Researcher: What surface does the binder cover?

Modeller: A mostly hydrophobic one, formed by the N-terminal helix and several strands of an outer membrane beta-barrel domain-containing protein from Bacteroidota. A minibinder lays two helices against it. All structures and binding effects here come from computational prediction, not from experiments.

Researcher: The target sequence is: MKKLVLAAVMMLSTVATFAQHEEGSLTIQPRVGVNIANLTKNDGGKVRLGLAAGAELEYQVMDILSVSAGAMYSMQGAKKSGETGKLDYINVPVMANVYVVKGLAVKLGLQPGFKINAKQTSPMGTQKVSDAKAVDLSIPVGLSYEFKNFVLDGRYNFGLTKVIKDFDYKNSVFQITAGYKFDI

The starting binder is: DEEIKLVIEIFMLMTKAPDLAIKIFEAKKDGEDEKDIKKLEDEAVETLEELTKTIIKLQKVAAENQ

Structure prediction before any mutation:
Amino acid sequence: MKKLVLAAVMMLSTVATFAQHEEGSLTIQPRVGVNIANLTKNDGGKVRLGLAAGAELEYQVMDILSVSAGAMYSMQGAKKSGETGKLDYINVPVMANVYVVKGLAVKLGLQPGFKINAKQTSPMGTQKVSDAKAVDLSIPVGLSYEFKNFVLDGRYNFGLTKVIKDFDYKNSVFQITAGYKFDI
Amino acid sequence: DEEIKLVIEIFMLMTKAPDLAIKIFEAKKDGEDEKDIKKLEDEAVETLEELTKTIIKLQKVAAENQ
């Protein structure tokens, strides 16, 4: 683990950064888009397409680094055998962002998620999933491209925690959003 | 074009590194052989090095297209 931390520090010190925003800049970005959601170990299962919508606040801490925090309504889950598992959250992505060329940022963070709904839907009806955990934790990684104030953002969310008690399913979500940054 | 290929490669490398980190954590937790853990650690370091080189290459290509 220490070797990996050293490699990451050496990477950050080696890569030239782009000063996209002045130090101390603060923006708010409403975002809307789609999730391509699945669960780990969903053998024979399929993705669920869902809505993602919310906003992020981004603060430029240093010339090379901004930090963002957001609140996102996020429709997740998966499909299997004619059934749809619906796991909807309010996610709070907390991201570190580094702009590497004009408008392009690489992103990494930590994302707690708070359950809104857990349902299983089939042609025979809808049932609540009573064993679904209230809190999810994931690692988002991604890229965003900013042109003027418009932002296209792609993230992959690595789920770290089980979504259902006693089952080894974890969230696996690719998210694409479009947003607009307002300076505040 | 070359810029788009590099961006895609950067994204793929960025997803690979956390995946390896999770595998290393799980391998240590499960008490797997130290030789196998070291192999995963070396692969993770190589992935970070490749990511760095690819970002630098994109920076050069972007500068050349000015």
């Amino acid at each position: 683990m220490k070797k990996l931390v050293l490699a990451a520090v050496m990477m950050l010190s080696t890569v030239a950064t782009f000063a996209q925003h002045e130090e101390g800049s603060l923006t708010i970005q409403p975002r809307v888009g789609v999730n391509i959601a699945n669960l780990t170990k969903n053998d024979g299962g399929k993705v669920r397409l869902g809505l993602a919508a919310g906003a992020e606040l981004e603060y430029q801490v240093m010339d090379i680094l901004s930090v963002s925090a957001g609140a996102m309504y996020s429709m997740q889950g998966a499909k299997k055998s004619g059934e749809t598992g619906k796991l909807d959250y309010i996610n709070v992505p907390v991201m570190a962002n580094v702009y590497v060329v004009k408008g392009l940022a690489v992103k990494l963070g930590l994302q707690p998620g708070f359950k809104i709904n857990a349902k299983q839907t089939s042609p025979m009806g809808t049932q609540k999933v009573s064993d679904a955990k209230a809190v999810d934790l994931s690692i988002p990684v991604g890229l965003s491209y900013e042109f003027k104030n418009f932002v296209l953002d792609g993230r992959y969310n690595f789920g770290l925690t089980k979504v259902i008690k006693d089952f080894d399913y974890k969230n696996s979500v690719f998210q694409i959003t479009a947003g607009y940054k307002f300076d505040i | 074009d070359e810029e788009i290929k590099l961006v895609i490669e950067i994204f793929m490398l960025m997803t690979k590194a956390p995946d390896l980190a999770i595998k290393i954590f799980e391998a240590k937790k499960d008490g797997e052989d130290e030789k196998d853990i070291k192999k995963l650690e070396d692969e993770a370091v190589e992935t970070l090095e490749e990511l760095t080189k690819t970002i630098i290459k994109l920076q050069k290509v972007a500068a050349e297209n000015q």

Each round is compared with the parent, the best design so far. What do the binder swaps V7A+T15F do?

Modeller: They are predicted to weaken binding. In the first helix, Val7 grazes target Leu104 and Leu143, while Thr15 rests on target Tyr156. The variant cannot be placed reliably, so neither swap can be singled out. The start remains the parent.

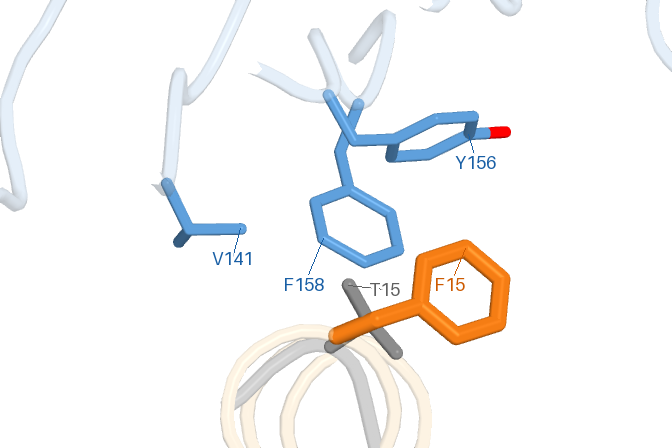
T15F beside target Val141, Tyr156 and Phe158, with the old side chain gray, the new one orange and target residues blue. In every panel, a dashed line is a polar contact in that particular model; the description keeps to bonds found in a majority of the models.

Researcher: And T15F+P18T?

Modeller: This design is predicted to bind far better and becomes the parent. Phe15 reaches target Phe158 as well as Tyr156. Thr18 keeps proline's contact with target Phe158 but loses Val141. Binder Ile22 gains target Ile139, while binder Ile10 leaves Leu143. Aromatic packing and removing a proline from a helix may both help. Since T15F appears in both rounds, its partner swap evidently matters.

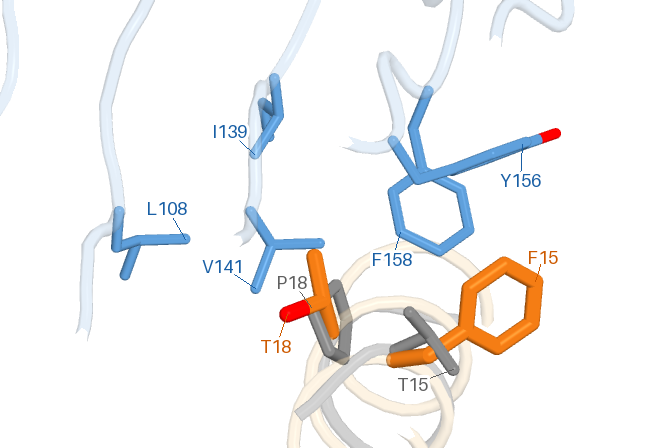
T15F+P18T with target Leu108, Ile139, Val141, Tyr156 and Phe158.

Researcher: What about F15P+E32D?

Modeller: Binding is predicted to weaken sharply, so the parent stays. Pro15 still meets target Tyr156 and Phe158 and adds Val141, while binder loop position 32 has no lasting contact either way. The contacts explain little; proline may disturb the first helix.

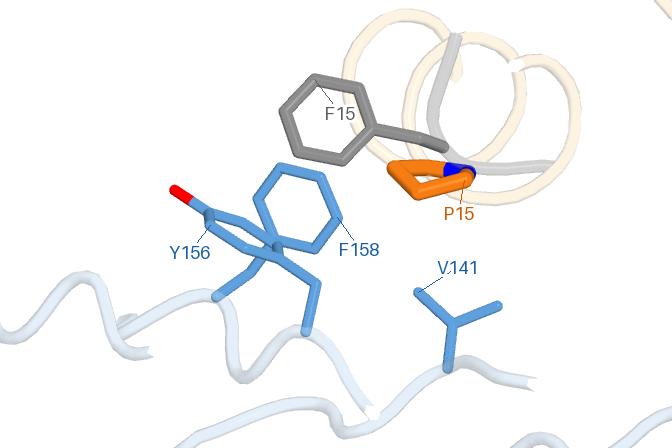
F15P with target Val141, Tyr156 and Phe158.

Researcher: How does K28L+Q59I fare?

Modeller: It is predicted to bind far worse, with no dependable placement. Lys28 only brushes target Met1, but Gln59, in the second helix, hydrogen-bonds to the backbone of target Ala16 and Val100 and lies against Ala16 and Val101. Isoleucine's side chain cannot make those bonds, a plausible cause.

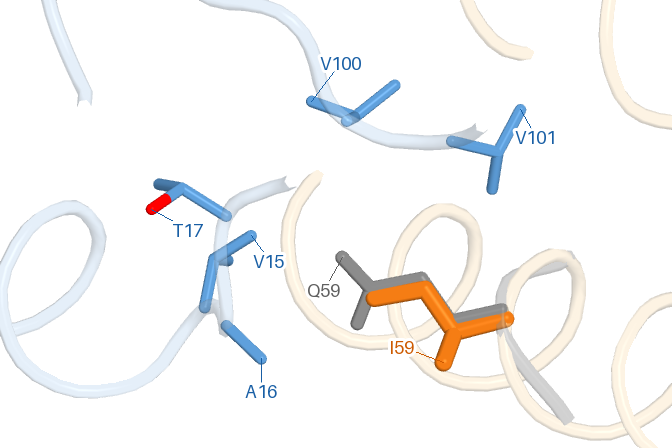
Q59I overlaid on the parent's pose, with target Val15, Ala16, Thr17, Val100 and Val101.

Researcher: What happens with F11I+T18M?

Modeller: The pair is predicted to weaken binding greatly. In the parent, Phe11 covers target Gly142, Leu143 and Phe174, and Thr18 touches Phe158. Glycine leaves room on a strand that a ring may fill better than isoleucine, but the variant's position is uncertain, and Met18 could also contribute.

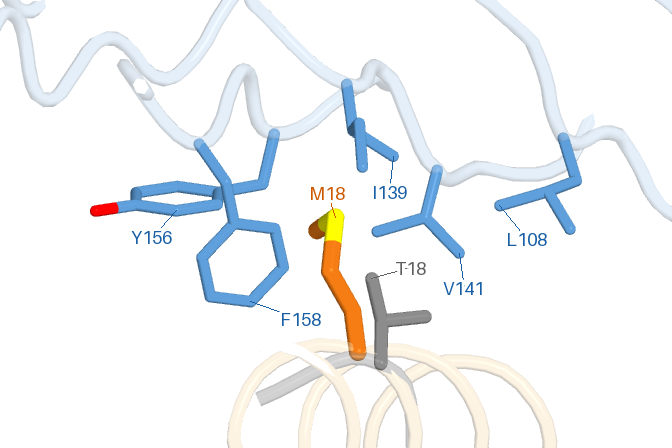
T18M overlaid on the parent's pose, with target Leu108, Ile139, Val141, Tyr156 and Phe158.

Researcher: And the round with F15Y+I24T?

Modeller: It is predicted to strengthen binding, and both swaps carry forward. Tyr15 keeps the ring contacts with target Tyr156 and Phe158. Where Ile24 skims target Met1 and Leu4, the smaller Thr24 settles against Met1, and binder Glu41 gains contact with target Lys3. A closer fit to the target helix may be the benefit, though neither swap is isolated.

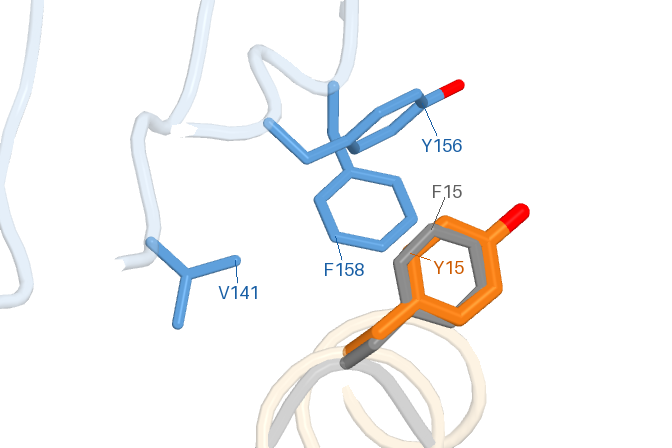
F15Y with target Val141, Tyr156 and Phe158.

Researcher: What does F25H+L58R do?

Modeller: That variant is predicted to bind much worse, and its placement is unresolved. Phe25 sits on target Met1, and Leu58 on target Val101. Both swaps put polar groups at greasy contacts, so either could be costly. The parent stands.

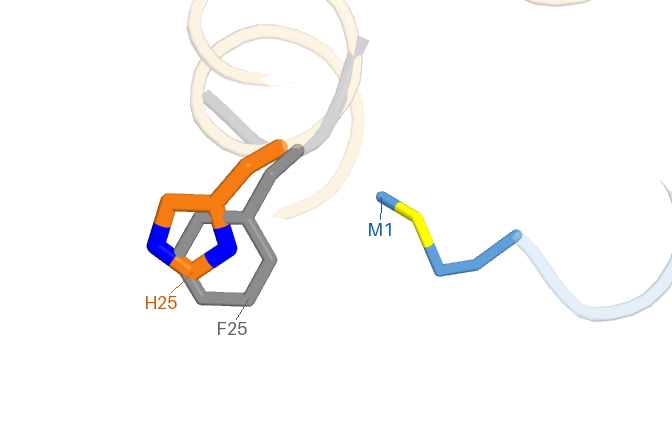
F25H overlaid on the parent's pose, with target Met1.

Researcher: How about I10M+Q59M?

Modeller: These swaps are predicted to weaken binding severely, leaving no trustworthy arrangement. Ile10 only grazes target Val106 and Leu143. Methionine approximates the length of binder Gln59 but lacks its amide, so I suspect the loss of its bonds to the target backbone.

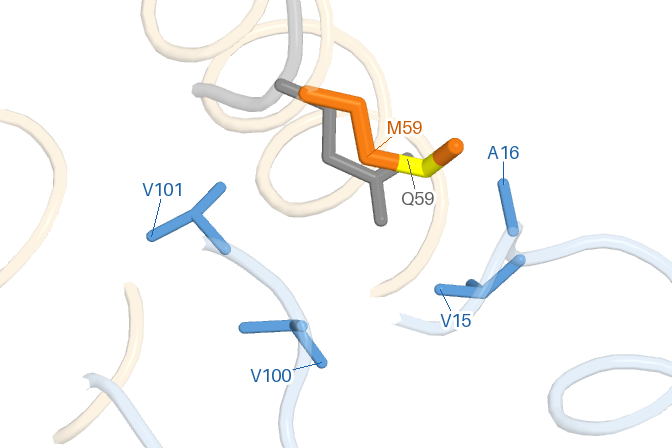
Q59M overlaid on the parent's pose, with target Val15, Ala16, Val100 and Val101.

Researcher: And T18Y+Q59F?

Modeller: The design is predicted to bind far worse. Its new contacts cannot be read reliably. Tyr18 might crowd target Phe158, where threonine fits, and Phe59 cannot replace glutamine's hydrogen bonds to target Ala16 and Val100.

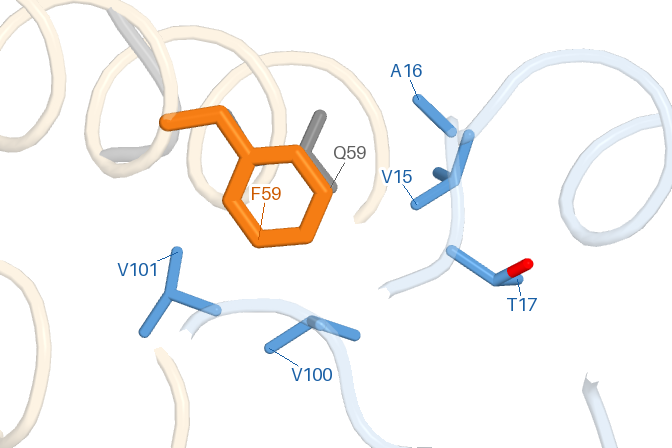
Q59F overlaid on the parent's pose, with target Val15, Ala16, Thr17, Val100 and Val101.

Researcher: What comes of E26Q+E41Q?

Modeller: Binding is predicted to become much weaker. Glu26 forms a salt bridge with target Lys170, which Gln26 hardly reaches. Glu41 hydrogen-bonds to the backbone of target Met1 and leans on Lys3, whereas Gln41 just brushes Met1 and Leu4. Binder Leu48 also loses target Ala8. The swaps preserve size, so negative charge probably matters at one or both positions.

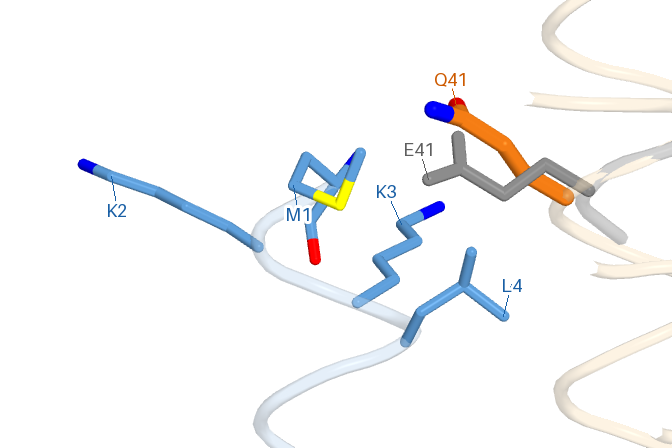
E41Q with target Met1, Lys2, Lys3 and Leu4.

Researcher: What about Y15V+K28W?

Modeller: It is predicted to bind about as well as the parent, which is kept. Val15 retains target Tyr156 and Phe158, and Trp28, like lysine, scarcely meets target Met1. Binder Glu41 adds hydrogen bonds to the backbone of target Lys3 and Leu4, without a net gain. A ring seems optional at binder position 15.

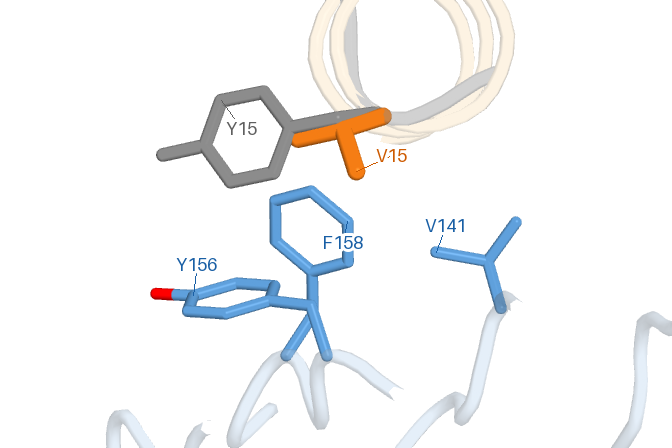
Y15V with target Val141, Tyr156 and Phe158.

Researcher: And E26P+Q59E?

Modeller: Together they are predicted to weaken binding greatly, with no clear bound position. Pro26 removes the charge that pairs with target Lys170 and may distort its helix. Glu59 keeps glutamine's shape but cannot normally donate a hydrogen bond to the target backbone. Either could explain it.

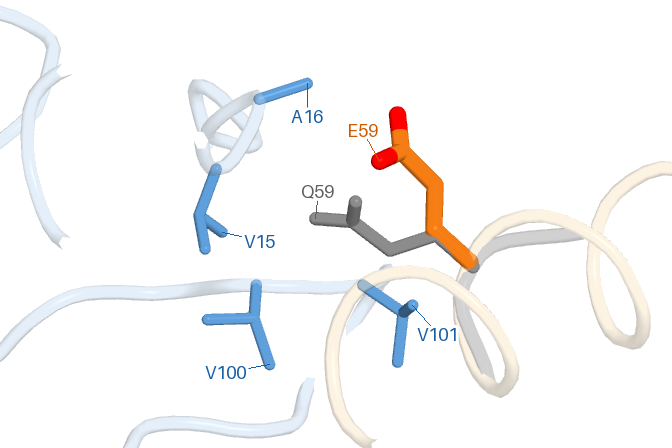
Q59E overlaid on the parent's pose, with target Val15, Ala16, Val100 and Val101.

Researcher: How does Y15I+K28W compare?

Modeller: Predicted binding is essentially unchanged, and neither swap is kept. Ile15 holds target Tyr156 and Phe158 and adds Phe174, while Trp28 remains at the fringe of target Met1. Binder Phe11 picks up target Gly154 and Arg155, so additional contacts need not bring an advantage.

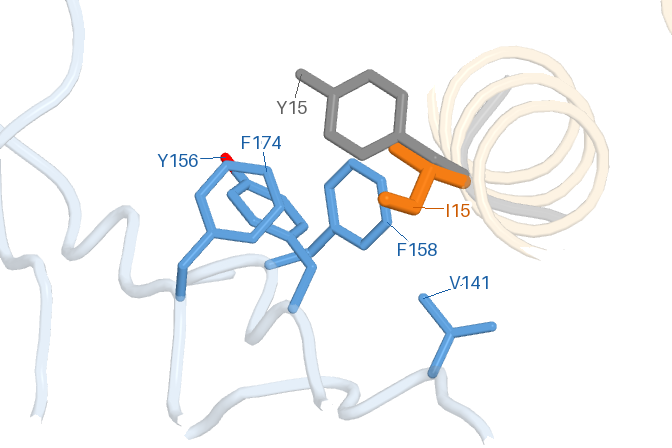
Y15I with target Val141, Tyr156, Phe158 and Phe174.

Researcher: What does M14D+I22W give?

Modeller: A design predicted to bind far worse, without a credible pose. Met14 lies across target Val106, Val141, Gly142 and Leu143, and Ile22 against target Ile139, Phe158 and Leu160. Aspartate would bring charge into a nonpolar patch, and tryptophan may be too bulky.

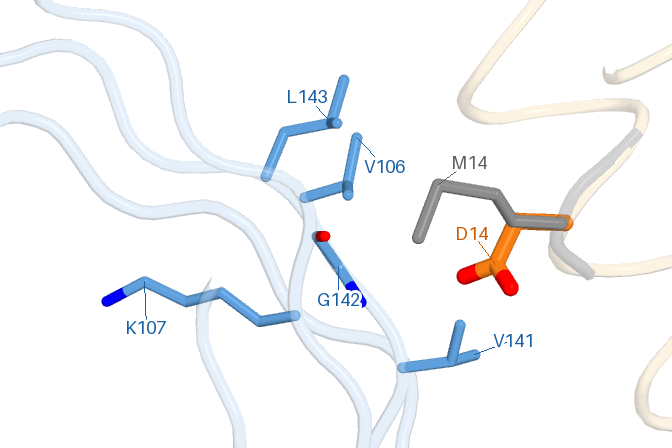
M14D overlaid on the parent's pose, with target Val106, Lys107, Val141, Gly142 and Leu143.

Researcher: And L51I+L58Q?

Modeller: This round is predicted to weaken binding sharply. Leu51 rests on target Met11, and Leu58 on target Val101; the new contacts are uncertain. Beta-branched isoleucine may fit the helix less well, while glutamine, like arginine earlier, makes position 58 polar.

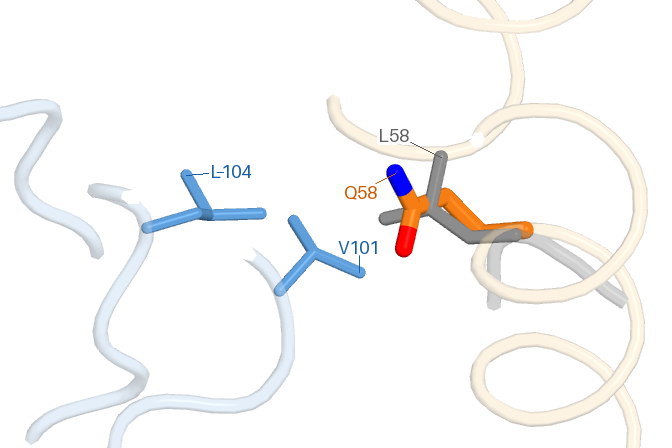
L58Q overlaid on the parent's pose, with target Val101 and Leu104.

Researcher: Which design is best overall?

Modeller: The one carrying T15Y+P18T+I24T relative to the start. It is predicted to bind far better than the starting design, with a confidently modelled interface.

Its sequence is: DEEIKLVIEIFMLMYKATDLAIKTFEAKKDGEDEKDIKKLEDEAVETLEELTKTIIKLQKVAAENQ

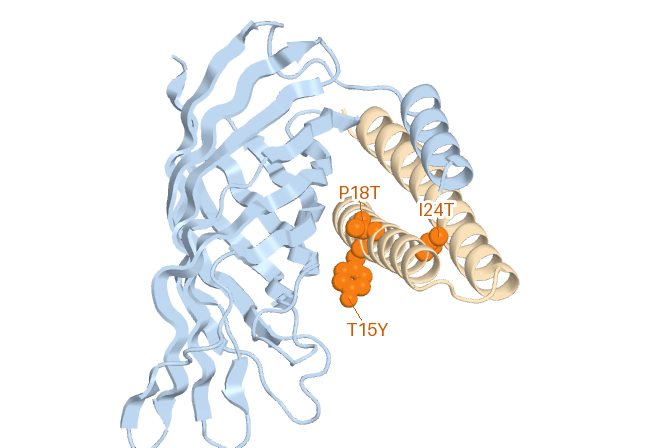
The final complex, with the target pale blue, the binder pale orange and the side chains changed by T15Y+P18T+I24T as orange spheres.

Researcher: So what does this target want from a binder?

Modeller: The predictions favor broad hydrophobic coverage with a few polar anchors. On the binder's first helix, Phe11, Met14 and Ile22 cover the target strands. Position 15 suits tyrosine against target Tyr156 and Phe158, with valine or isoleucine comparable alongside K28W. Threonines at 18 and 24 belong to favored pairs, though their separate effects are unknown. Binder Phe25 covers target Met1, while Val45, Leu48 and Leu51 follow the target helix and Leu58 meets target Val101.

The likely anchors are binder Gln59, whose amide bonds to the target backbone, Glu26 opposite target Lys170, and Glu41 at the target's N-terminus. Every variant replacing Gln59 is predicted to bind far worse, although each includes another swap. With the same caution about paired swaps, the predictions favor keeping both acids and avoiding prolines in the first helix or polar groups at the hydrophobic contacts of binder positions 14, 25 and 58.